A binder for this site on a secreted protein had to solve a mixed chemical problem: cover a loop rich in proline and glycine, accommodate its tyrosine, and complement the charged side chains on either side. Nothing here was measured in a laboratory; every structure and binding effect is a computational prediction.

The target, possibly a single domain of the protein: MTEQQQIVVPAPPEEPPAVPADPQAPVRKDRRVLRAALRWTAAVVVFAAVGAGTAYGITGLERTDVPGLATESDGRWEYPPLTKPPLPSGSPGPQAESNPAGTHHADLRALLLPAPKGAGENEALRGSDGWLATEDFLKEYAKEDRDAFRQQLVDGGLRHIAARGWTTEDGTRTRVYLLQFDTAAVVEDTFFRPLFPYGAPSHPVRGAVTVGPDETFPEEAAVAGVQGRFYAESRPYAAEHDRQAYLAAGDVLAVVLQSRKGTAHAVPFRQTVVLQSQLLG

The starting minibinder: QRYWRLSRREIIELYQQIIDIARKIRRLDDDDDGGGNDRKRRRLKDQLRTSIEFFMRNLAKRQ

The binder began with L6, in a loop, and E10, E13, L14 and Q17, in helix 1, gathered around target Y198. Helix 2 ran past target D145, G199 and E215. Each mutant was compared with the parent, meaning the best design up to that point.

Q1G+L6F+Q47N altered the terminal Q1, which had no lasting partner, L6, which lay against target Y198, and Q47 in helix 2, which grazed target P197 and A200. Against the parent, predicted binding was far weaker, and the mutant could not be placed reliably. A phenylalanine may have crowded the tyrosine, but the swaps were not tested separately.

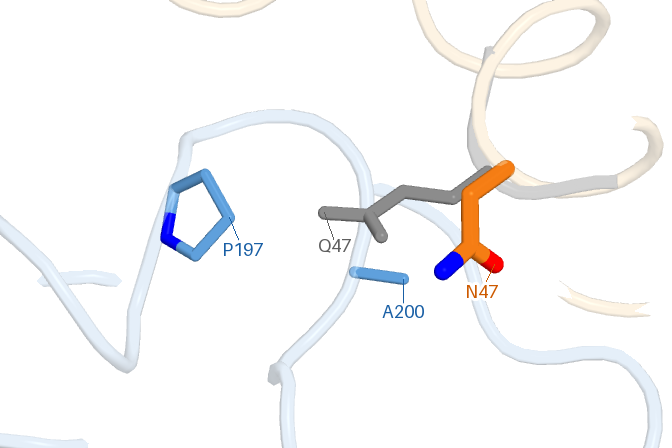
Q47N near target P197 and A200, with the mutant laid onto the parent's pose, the old side chain in gray, the new one in orange and target residues in blue. In every panel, a dashed line is a polar contact in that particular model; a bond that most other predictions lack is treated as absent in the text.

N58Q lengthened a helix 2 amide that had no consistent contact with the target. Carrying it, the binder was predicted to bind more strongly, and this mutant became the parent. Q58 found no partner either, but the binder shifted and its E13 came to rest against target Y198. Any benefit was probably indirect.

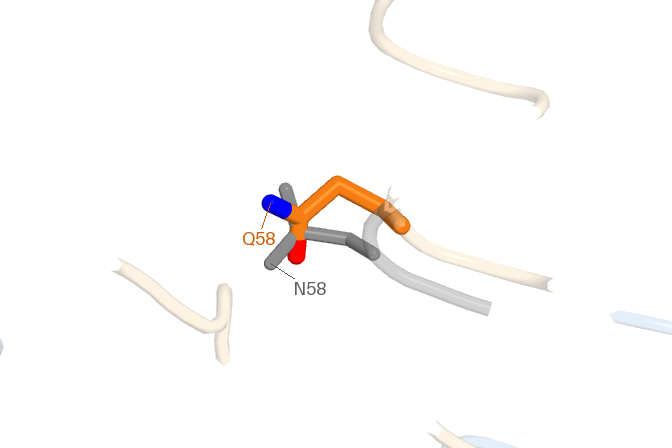
N58Q, with no target residue near enough to be drawn.

F54W+K61Y changed two helix 2 residues: F54, nestled against target Y198, P213 and E215, and K61, salt-bridged to E215. Introducing the pair sharply lowered predicted affinity and left no dependable pose. Tryptophan may have been too large for the space, and tyrosine could not replace the lysine's charge; either could have mattered.

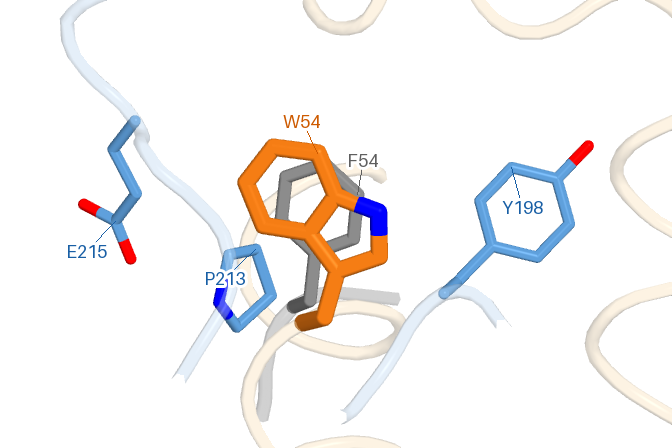
F54W beside target Y198, P213 and E215.

R2G removed a side chain in the binder's opening loop that leaned on target V66. With it in the sequence, computed affinity was about unchanged, and the parent was kept. In a shifted pose, G2 brushed target E215 and T216, so the arginine's contact seemed dispensable.

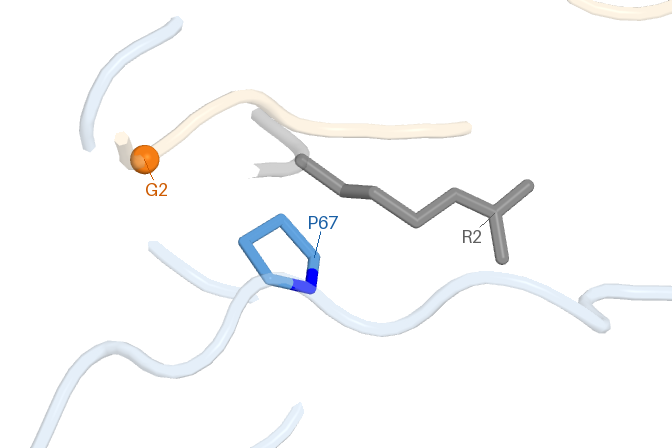
R2G and target P67, with the parent laid onto the new pose.

R57K replaced a helix 2 arginine that lay against target E215 and formed a salt bridge with it. So modified, the binder held roughly steady in predicted affinity, and the swap was not adopted. Lysine preserved both interactions, suggesting that either positive side chain could serve. Elsewhere, binder R5 and T50 gained contact with target E219 and G212, respectively, while K61 lost its bridge.

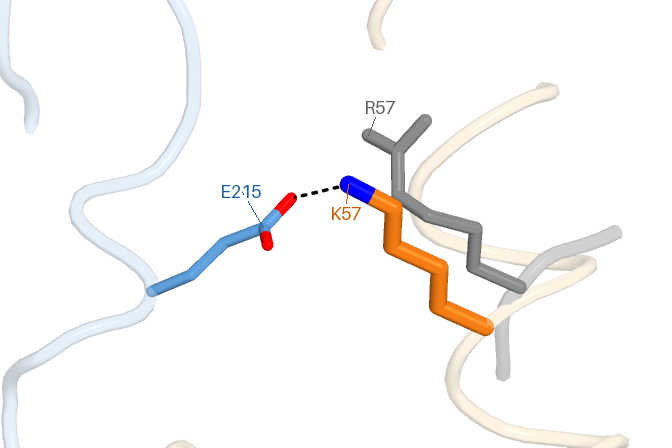
R57K next to target E215.

A22Q+R49Q put glutamines at A22 in helix 1, which skimmed target W40 and V44, and R49 in helix 2, which had no regular partner. The modelled effect on binding was about neutral, and the parent stayed. Neither glutamine engaged the target, as would fit positions outside the main interface.

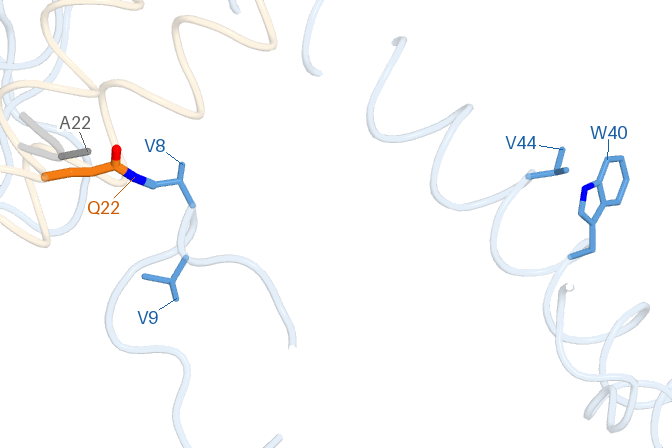
A22Q with target V8, V9, W40 and V44.

Q1G+Q47N+T50I changed Q1, which in this parent rested on target L69, and the helix 2 residues Q47 and T50, hydrogen-bonded to the backbone of target A200 and G199, respectively. Predicted binding was stronger than the parent's, and all three swaps were carried forward. G1 was free, N47 kept the hydrogen bond while fitting against A200, and I50 traded its bond for nonpolar contact with G199. Binder R57 lost its packing against E215 but kept the bridge.

A shorter amide and a branched hydrocarbon may suit a stretch where tiny side chains leave the backbone accessible, though no single swap could be credited. Since Q1G and Q47N were tolerated here, L6F became the likelier cause of the first mutant's loss.

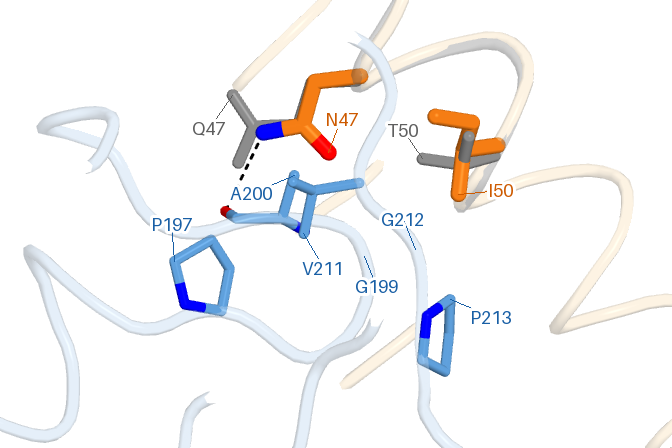
T50I and Q47N among target P197, G199, A200 and P213, with the parent laid onto the new pose.

Q17Y replaced the helix 1 glutamine that lay over target P197 and Y198 and hydrogen-bonded to the Y198 backbone. With tyrosine there, the predicted interaction was far weaker than the parent's. No trustworthy pose emerged, but a rigid ring probably could not reproduce the slim amide's fit and hydrogen bond.

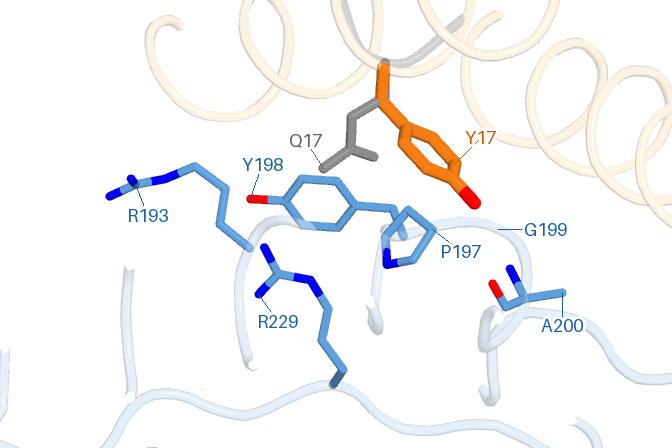
Q17Y near target P197, Y198, G199 and R229, with the mutant laid onto the parent's pose.

L6D+N47E+R57V altered the binder's contacts with target Y198, A200 and E215, respectively. These swaps greatly reduced expected affinity, and the binder's placement became uncertain. Plausible costs included burying acids against a ring and a backbone, and losing a salt bridge, but their shares could not be separated.

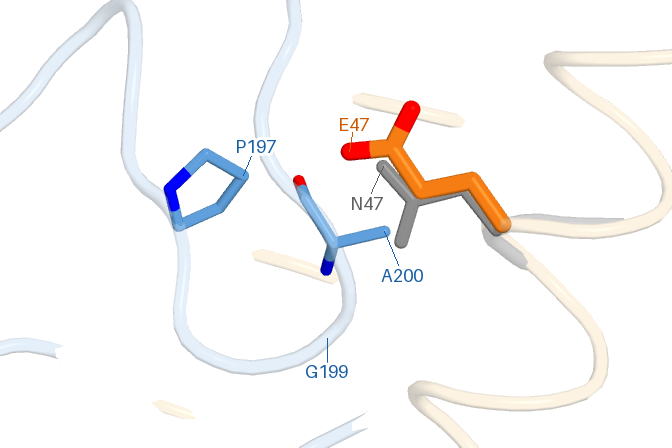
N47E near target P197, G199 and A200, with the mutant laid onto the parent's pose.

I19M+R49Y+R57P changed I19 in helix 1 and R49, neither in regular contact with the target, along with R57, the partner of target E215. Once these were in place, predicted affinity was much lower. None of the new residues engaged the target. Binder E13 and K61 lost their bridges to target R229 and E215, and N47 lost its hydrogen bond. Proline, which removes the charge and tends to disrupt helices, was a reasonable but unproven suspect.

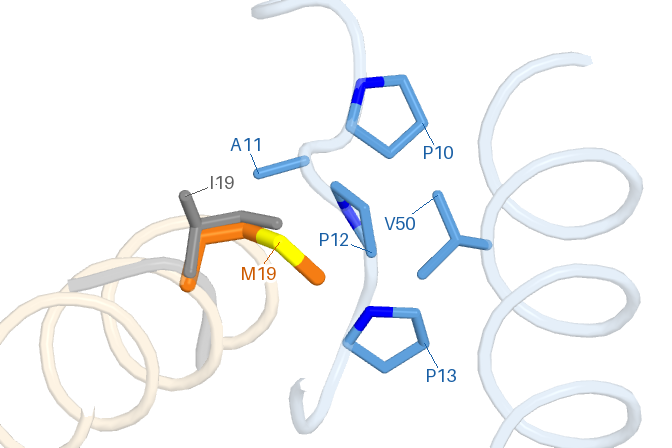
I19M with target P10, A11, P12, P13 and V50, with the parent laid onto the new pose.

L14F enlarged a helix 1 residue that sat against target Y198. With this modification, computed affinity fell steeply. F14 still touched the tyrosine, but binder L6 and E13 no longer packed against it. New hydrogen bonds from binder K24 and S51 to the backbone of target P194 and G199 evidently did not compensate. The larger ring seemed to keep its own contact at its neighbors' expense.

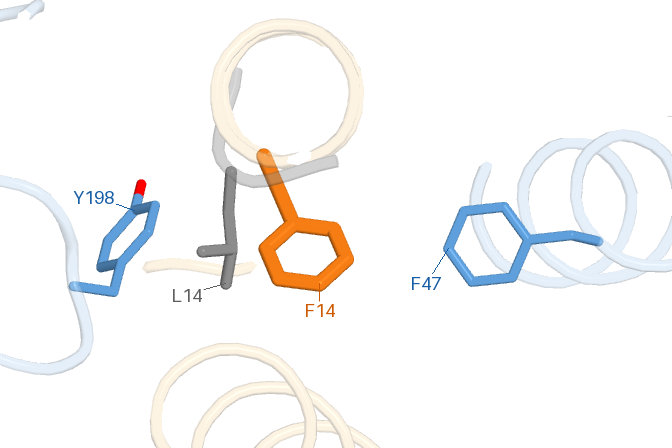
L14F beside target F47 and Y198, with the parent laid onto the new pose.

I52V trimmed a helix 2 residue that had no persistent contact in this parent. Its predicted effect was essentially neutral, and it was not retained. V52 reached target F47 and binder R57 regained packing against E215, while E13 lost its salt bridge and N47 let go of A200. The gains and losses may have cancelled.

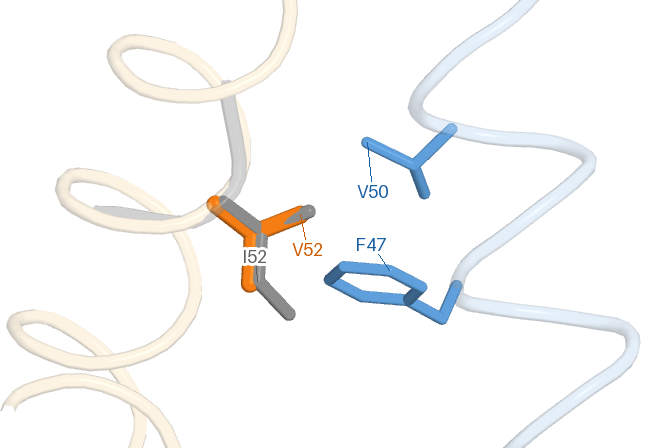
I52V near target F47 and V50, with the parent laid onto the new pose.

L14Y+Y15D changed neighbors in helix 1: L14, against target Y198, and Y15, by now without a stable partner. Relative to the parent, modelled binding was far weaker. Y14 still met the target tyrosine and D15 remained unengaged, but the binder took a different pose. Together with L14F, this suggested that aromatic rings fit poorly at position 14, although the aspartate may also have contributed.

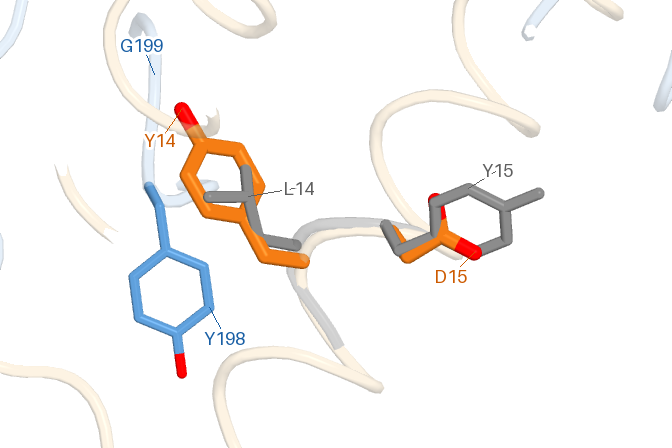
L14Y and Y15D with target Y198 and G199, with the parent laid onto the new pose.

R49Y+R57V replaced two helix 2 arginines, the unpartnered R49 and R57, bridged to target E215. Carrying both swaps, the binder formed a weaker predicted interaction than the parent. Y49 only grazed target W40, and V57 scarcely reached E215. Binder K61 lost its bridge too, and N47 left A200. Loss of positive charge at position 57 would fit this result, the earlier valine and proline mutants, and the tolerance of lysine, though that loss was never tested alone.

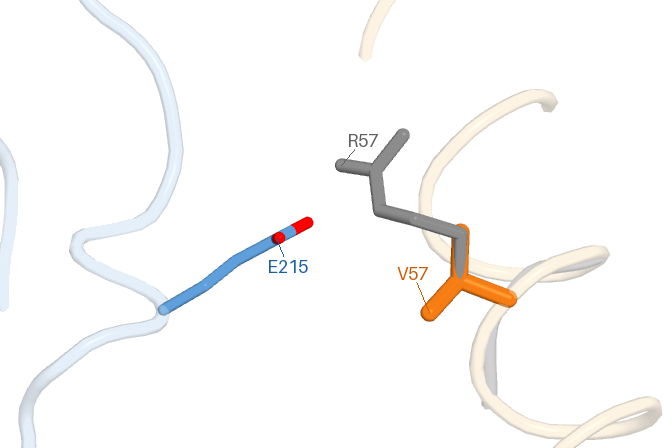
R57V beside target E215, with the parent laid onto the new pose.

R2G+R43H changed R2, which had no firm contact in this parent, and R43 in helix 2, which bridged to target E144 and D145 and lay against P204. Introducing them raised predicted affinity, and both were kept. G2 lightly touched target E215 and T216. H43 stayed against P204 and hydrogen-bonded to the backbone of P201 and S202, while the binder's R39 picked up the bridge to D145. Histidine thus seemed to add backbone recognition while a neighbor covered the acids. R2G alone had been neutral in an earlier parent, making R43H the likelier source of the gain.

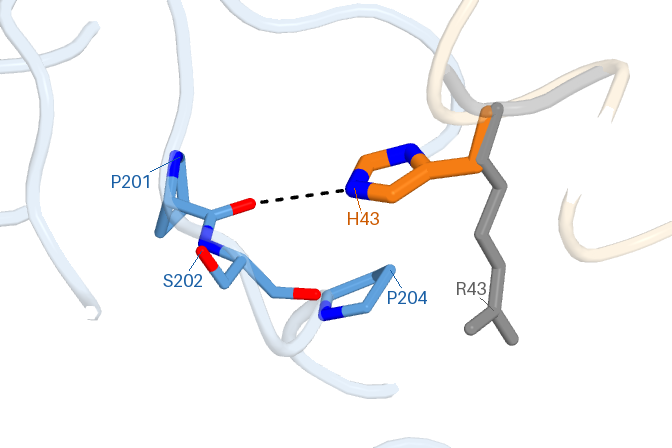
R43H with target P201, S202 and P204, with the parent laid onto the new pose.

This mutant, carrying Q1G+R2G+R43H+Q47N+T50I+N58Q, was the best overall. Its interface was modelled with confidence, and its predicted binding was far better than that of the starting design.

The final sequence: GGYWRLSRREIIELYQQIIDIARKIRRLDDDDDGGGNDRKRRHLKDNLRISIEFFMRQLAKRQ

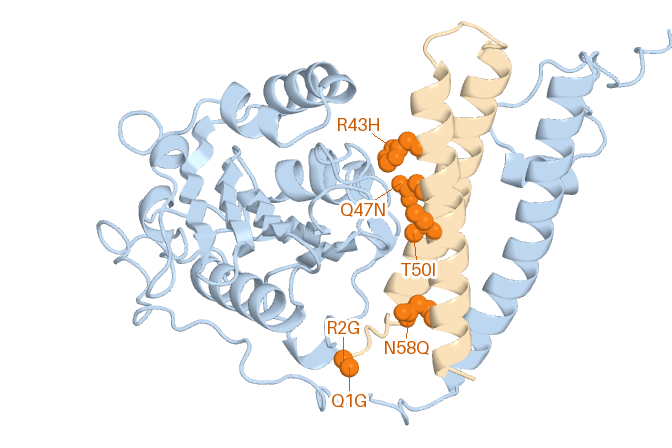
The whole final complex, with the target in pale blue, the binder in pale orange and side chains that differ from the start as orange spheres.

The predictions favored a binder that enclosed target Y198 with leucines at 6 and 14, glutamates at 10 and 13, glutamine at 17 and phenylalanine at 54. Along the target backbone from G199 to S202, they favored histidine at 43 and asparagine at 47 for hydrogen bonds, with nonpolar isoleucine at 50, although each arrived with other swaps. Complementary charges framed this core: binder E13 faced target R229, binder R39 faced E144 and D145, and positive residues at 57 and 61 faced E215. Glutamine was preferred at 58 despite making no lasting contact.

The clearest things to avoid were aromatic rings at binder positions 14 and 17. Less directly, combined swaps argued against a ring or an acid at 6, an acid at 47, tryptophan at 54, and loss of positive charge at 57 or 61.